Student: The surface this nanobody covers is a patch of strands and a loop, flanked by helices, on a PadR family transcriptional regulator from Clostridia.

The target is: MTNKSQMLKGILEGCVLKILNDEPCYSGELVVKLKEKGFDTVSEGTLFPMLLRLENKGLFDVERVSNPLGPSRKYYRLNDTGKAELTKFIKEWEEFRSLIDSVLEGKQ

The starting nanobody is: QVQLVESGGGLVQVGGSLRLSCVVSGSTFSTSSVGWYRQAPGKRREMVADITRRDIMFYAGSVKGRFTISRDNAKKTSYLQMNNVKPEDTGVYYCRLSRDRSYWGQGTQVTVSS

Backbone model:
């Protein structure tokens, strides 16, 4: 058992923004892509509240596409506001990573 | 190396039509999203339309119903059909190919005259 998912809880939003910056996705595709990167406990249930919150903050363009074989799919695209938020997250992550590395590796 | 070449720009009268093309070389075109952006003088570059590898299309509100984006994977080409153009559609139109990172073309000028 691992506490990895708890350590990554605050970071998952930034990872989702990065994936959507590379390619628009629906939630099922996001789950697959995140699992391929090692987020093995992620589900659509985990993502739905996050995606709604980020959409309400105005970070996405969305399109709903009908699916004759099942429910319609909501596709998310990172808009310019979302890209600015991603840039900010990457910058903050670099600073945070350096801080943590300094403590954990004993570097100064 | 990835290269994008836009063409089809020019002068068009208000209410007229114009078709832009973006030919991509050296790329993973069929697995990438393709977008069209525009920049008027003194303005920021803005999204006009985007089409995913699965043909999911996104449009800016200002162009919905007037512009149509499409792609032809065999020709590695994206098209932007501009109908019922307005003066505010004037600007340089850029093609964007994105997957892991963005690649941009040099742009093609569209000028809408009254």
């Amino acid at each position: 058992m691992t506490n990895k998912s708890q350590m990554l809880k605050g970071i998952l939003e930034g990872c989702v923004l990065k994936i959507l910056n590379d390619e628009p996705c629906y939630s099922g595709e996001l789950v697959v892509k995140l699992k391929e990167k090692g987020f093995d406990t992620v589900s659509e249930g985990t993502l739905f509240p996050m995606l709604l919150r980020l959409e309400n903050k105005g970070l996405f363009d969305v399109e709903r596409v009908s699916n004759p074989l099942g429910p319609s799919r909501k596709y998310y695209r990172l808009n310019d506001t979302g890209k600015a938020e991603l840039t900010k997250f990457i910058k903050e992550w670099e600073e945070f990573r350096s801080l943590i590395d300094s403590v954990l590796e004993g570097k100064q | 190396q990835v290269q994008l070449v836009e063409s089809g720009g020019g002068l068009v009268q208000v209410g007229g039509s114009l078709r832009l093309s973006c030919v991509v070389s050296g790329s993973t075109f069929s697995t990438s999203s393709v977008g069209w952006y525009r920049q008027a003088p003194g303005k920021r570059r803005e999204m006009v339309a985007d089409i995913t590898r699965r043909d999911i299309m996104f449009y800016a509100g200002s162009v919905k119903g007037r512009f149509t984006i499409s792609r032809d994977n065999a020709k590695k080409t994206s098209y932007l059909q501009m109908n019922n153009v307005k003066p505010e559609d004037t600007g340089v139109y850029y093609c964007r190919l994105s997957r892991d990172r963005s690649y941009w073309g040099q742009g093609t000028q569209v000028t809408v005259s009254s």

How should I read the comparisons?

Tutor: The structures and the verdicts on binding are all computed rather than measured. Each design makes substitutions in the current lead, at first the starting nanobody, and is compared with it. Numbering is sequential along each chain, with no antibody scheme.

Student: In CDR2, the binder's F58 rests against target P24, D61, V62, E63, Y75 and R77. Is F58M an upgrade?

Tutor: No, a predicted downgrade, with no reliable pose. Methionine is hydrophobic too, but its flexible chain probably cannot replace a flat ring that meets so many neighbours.

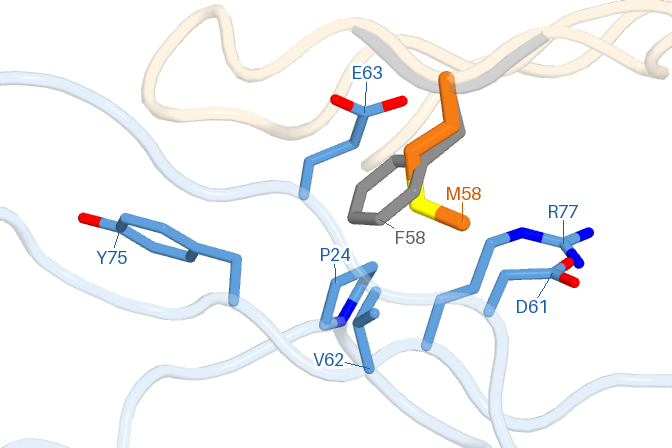
F58M overlaid on the earlier pose, with the old side chain gray, the new one orange, and target residues including P24, Y75 and R77 blue. Throughout, dashed lines are the polar contacts of just the one model drawn; only those that persist from model to model count as bonds in the text.

Student: D50, also in CDR2, lies against target R77 and forms a salt bridge with it. Is D50P+F58Y, which changes that ring as well, likely to harm binding?

Tutor: Yes, likely harmful, and the nanobody's placement becomes uncertain. Proline removes the charge and constrains the backbone, while tyrosine adds a hydroxyl. Either could be responsible.

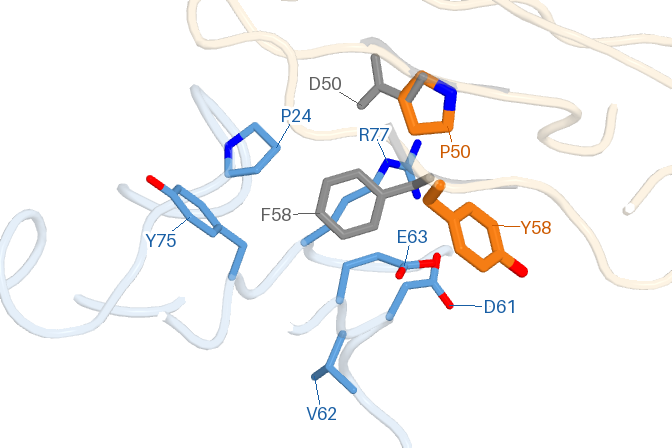
D50P+F58Y overlaid on the earlier pose, near target P24, Y75 and R77.

Student: The ring of F58 touches the target's acidic D61 and E63. Is the F58K variant a stronger binder?

Tutor: No, it is predicted to be weaker, without a convincing pose. Lysine might pair with those acids, but it gives up the ring's broad face and brings a positive charge near target R77.

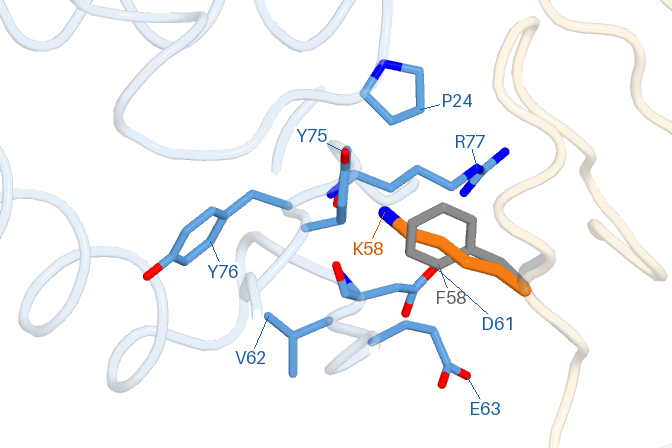
F58K overlaid on the earlier pose, among target D61, E63, Y75 and R77.

Student: What's the likely effect of D50S, alone at the position that pairs with target R77?

Tutor: Likely a loss in binding, and no dependable pose emerges. Serine is small and polar but uncharged, which suggests that the salt bridge matters.

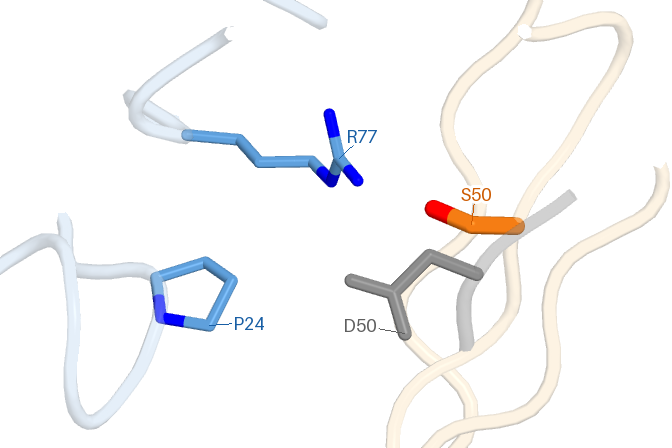
D50S beside target P24 and R77.

Student: Is F58Y by itself, in the ring's seat among target P24, Y75 and R77, likely to make the binder stickier?

Tutor: No, likely less sticky, with its position on the target unresolved. Aromaticity is apparently not enough: the hydroxyl may lack room or a hydrogen-bond partner. This substitution could also suffice to explain the D50P+F58Y result.

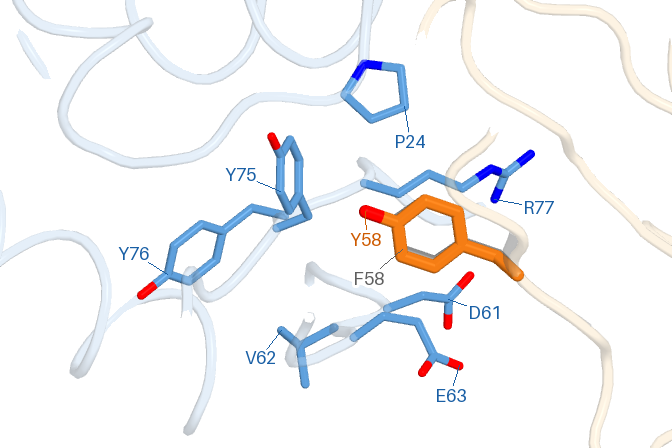
F58Y overlaid on the earlier pose, among target P24, D61, Y75 and R77.

Student: T52 in CDR2 leans on target P24, and D50 pairs with target R77. Does D50Y+T52Y render the binder less effective?

Tutor: Yes, less effective in the prediction, which finds no clear pose. The salt bridge is forfeited and two bulky rings may crowd the interface, though their effects cannot be separated.

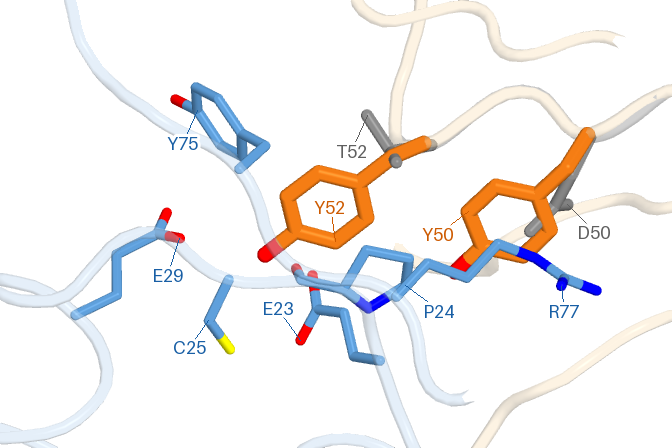
D50Y+T52Y overlaid on the earlier pose, near target E23, P24, Y75 and R77.

Student: S98 in CDR3 only grazes target D22, while F58 has its broad contact. Is F58E+S98N an upgrade?

Tutor: No, a computed downgrade, and the pose is in doubt. Glutamate in place of the ring, beside target D61 and E63, is my suspect, but S98N has no separate test.

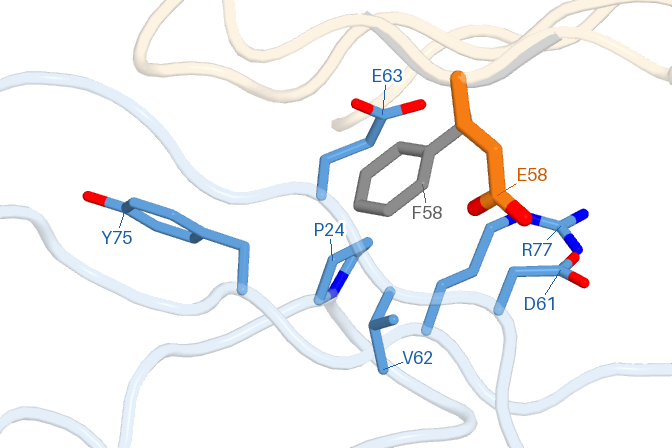
F58E overlaid on the earlier pose, near target D61, E63 and R77.

Student: D100 in CDR3 brushes target K18 and D22. Is F58L+D100P, which also replaces the ring beside target Y75, likely to be harmful?

Tutor: Yes, likely harmful, with no trustworthy placement. Leucine lacks phenylalanine's reach and flatness, and proline could reshape CDR3. Either may contribute.

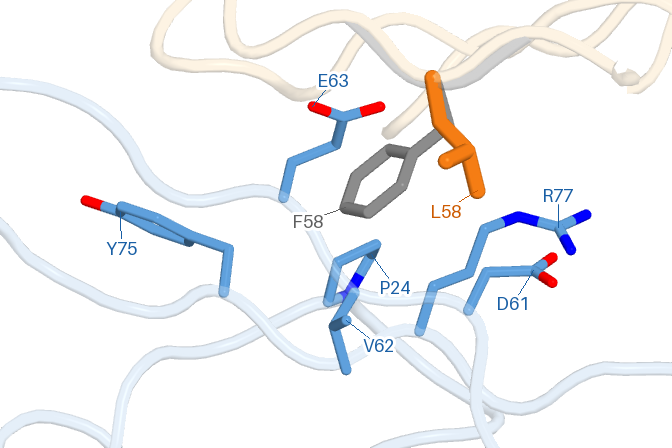
F58L overlaid on the earlier pose, near target P24, Y75 and R77.

Student: R99 in CDR3 makes only glancing contact with target D22. Is the R99Y variant a stronger binder?

Tutor: No, it is predicted to bind about as well. Tyrosine makes no lasting contact, so arginine probably contributes little in this design. The starting nanobody remains the current lead.

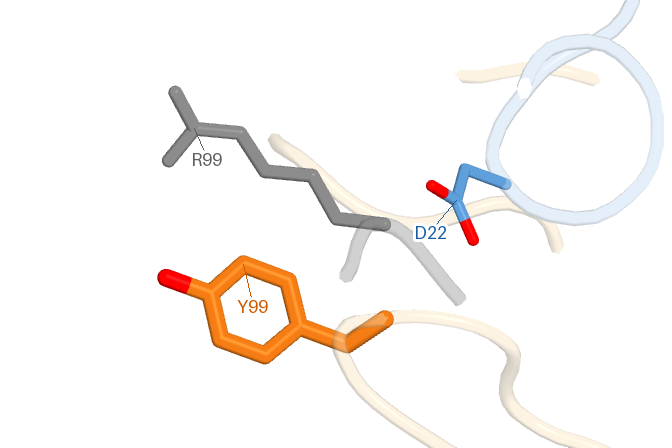
R99Y near target D22.

Student: Neither T28 in CDR1 nor S102 in CDR3 consistently touches the target. What's the likely effect of T28I+S102D?

Tutor: Likely a gain in binding, and this becomes the current lead. Neither new residue makes steady contact. Elsewhere, binder R54 gains a salt bridge to target E23 and a hydrogen bond to the backbone of target P24. Binder F58 adds contact with target Y76, while binder M47 loses its packing on target R77. The effect seems indirect, and neither substitution can be singled out.

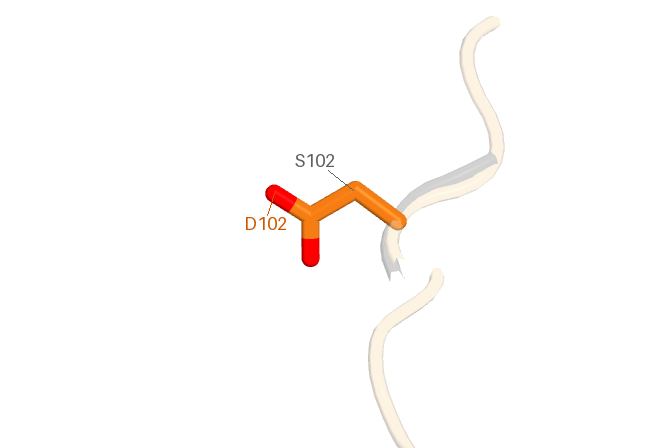
S102D, with the old binder overlaid on the new pose and no target residue close enough to draw.

Student: M57 in CDR2 scarcely reaches target E63. Is M57K likely to make the binder stickier?

Tutor: No, likely unchanged, so it is not kept. Lysine also just skims target E63, presumably too loosely for the opposite charges to help.

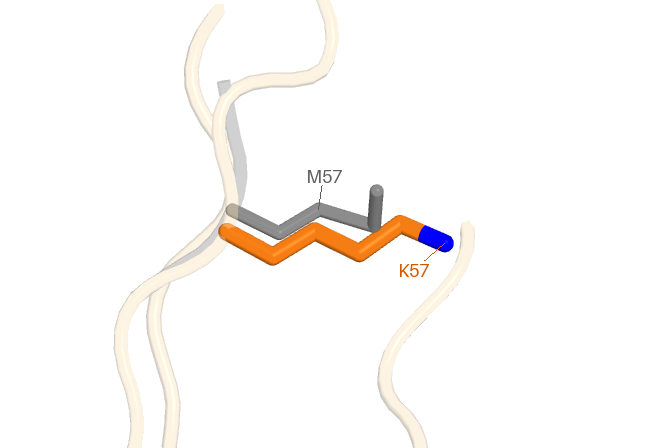
M57K, with no target residue close enough to draw.

Student: R96 in CDR3 sits near the like charges of target R77 and K83. Does R96Y render the binder less effective?

Tutor: Yes, far less effective by prediction, with no credible pose. Relieving repulsion sounds helpful, so those contacts don't explain it. Arginine may support the CDR3 shape or the wider charge balance in a way a ring cannot.

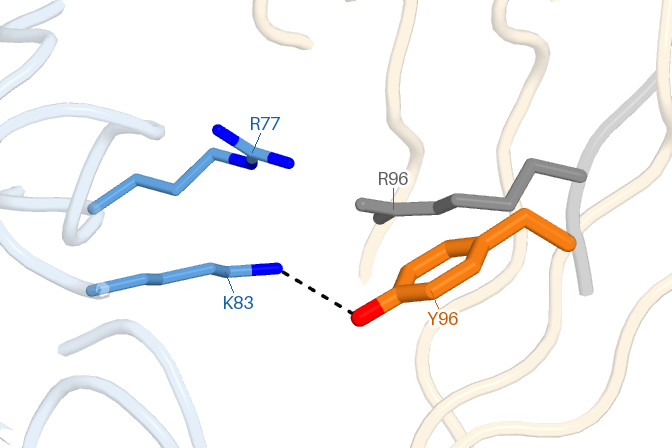
R96Y near target R77 and K83.

Student: I56 in CDR2 nestles against target V65 and Y75. Is I56M an upgrade?

Tutor: No, a large predicted downgrade, leaving the pose uncertain. Isoleucine's compact, branched shape probably suits this hydrophobic spot better than a longer, floppier chain.

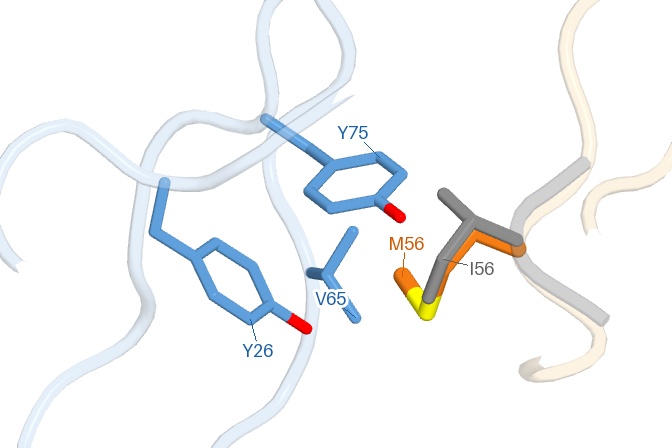
I56M beside target Y26, V65 and Y75.

Student: Y59 in CDR2 makes a backbone hydrogen bond with target E63, and R96 lies near target R77 and K83. Is Y59W+R96F likely to be harmful?

Tutor: Yes, likely very harmful, and no placement is dependable. Another ring replacing R96 echoes R96Y and could account for the loss, so tryptophan's own effect is unknown.

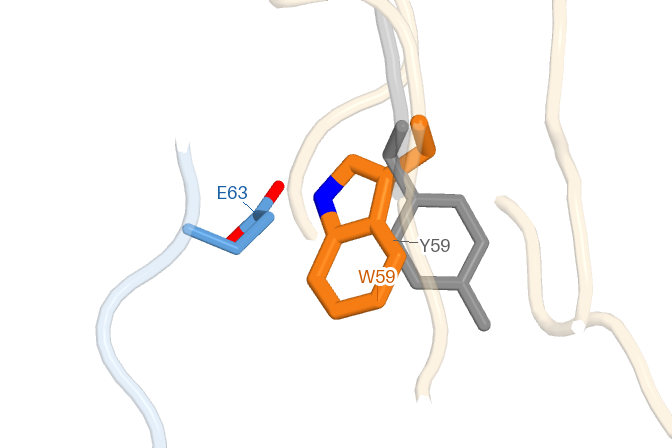
Y59W overlaid on the earlier pose, beside target E63.

Student: D50Y+Y59V changes the partners of target R77 and E63, respectively. Is this variant a stronger binder?

Tutor: No, it is predicted to be much weaker, with no settled pose. Losing the salt bridge is a plausible cause. Valine could keep a backbone hydrogen bond, but might alter the local fold.

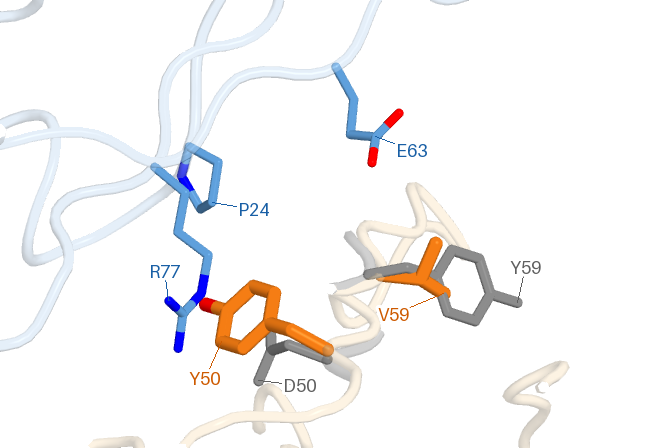
D50Y+Y59V overlaid on the earlier pose, near target P24, E63 and R77.

Student: D50 and F58 both touch target R77, and the ring now reaches target Y76 too. What's the likely effect of D50Y+F58Q?

Tutor: Likely a large loss in binding, again without a reliable pose. Target R77 loses both its counter-charge and the neighbouring phenylalanine, and I infer that both matter from the earlier single substitutions.

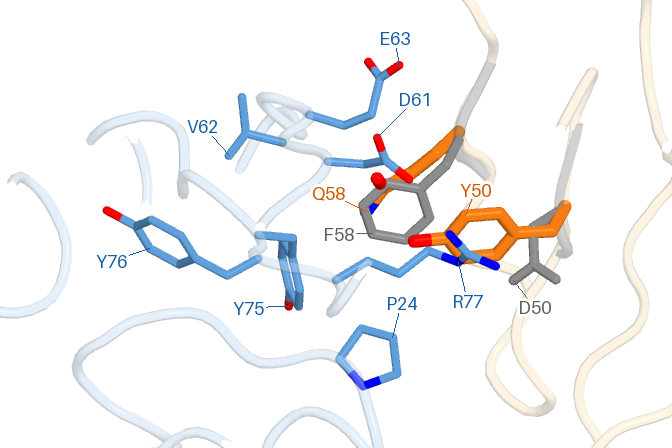
D50Y+F58Q overlaid on the earlier pose, near target P24, Y75, Y76 and R77.

Student: S32 in CDR1 has no persistent contact with the target. Is S32Y likely to make the binder stickier?

Tutor: Yes, likely stickier, and it joins the current lead. Tyrosine makes no steady contact either, but binder R96 gains a salt bridge with target D80. The ring may help position the neighbouring loops.

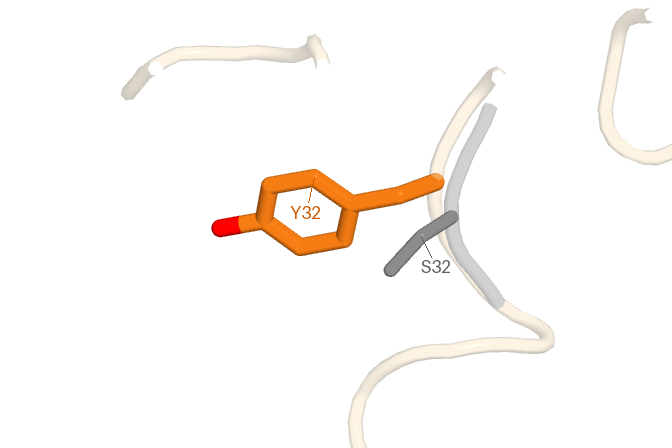
S32Y, with no target residue close enough to draw.

Student: T52 sits against target P24. Does T52S render the binder less effective?

Tutor: No, it is predicted to be far more effective, and it is kept. Serine still touches target P24. Binder R53 and R99 gain salt bridges with target D22, and R53 packs against target E23. Dropping a methyl group may let the nanobody settle closer to this acidic stretch, which would fit the loss seen with the bulky D50Y+T52Y.

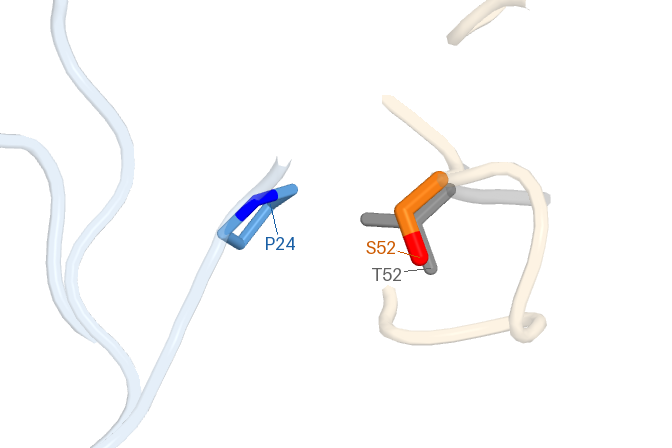
T52S against target P24.

Student: Which design is best overall?

Tutor: The one carrying T28I+S32Y+T52S+S102D. It has a confidently modelled interface and is predicted to bind far better than the start.

Its sequence is: QVQLVESGGGLVQVGGSLRLSCVVSGSIFSTYSVGWYRQAPGKRREMVADISRRDIMFYAGSVKGRFTISRDNAKKTSYLQMNNVKPEDTGVYYCRLSRDRDYWGQGTQVTVSS

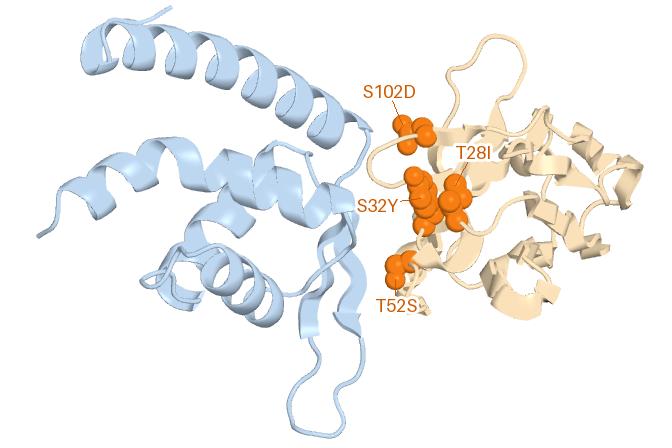
The final complex, with the target pale blue, the binder pale orange and the side chains that differ from the start as orange spheres.

Student: What does this target want from a binder?

Tutor: The predictions favor a core built on CDR2: phenylalanine at 58 across target P24, D61 to E63 and Y75 to R77, aspartate at 50 paired with target R77, branched isoleucine at 56 on target Y75, and a small serine at 52 against target P24. Binder Y37 adds a hydrogen bond to target R77, and the backbone of Y59 another to target E63.

Around that core they favor positive side chains facing the target's acids: binder R53 with D22 and E23, R54 with E23 and E29, K64 with E63, R96 with D80, and R99 with D22. Most of these pairings have no individual test. Away from the contact surface, S32Y and the pair T28I+S102D appear to help indirectly.

The predictions argue against replacing F58, even with tyrosine, removing the charge at 50, putting methionine at 56 or placing a ring at 96, and more tentatively against bulk at 52.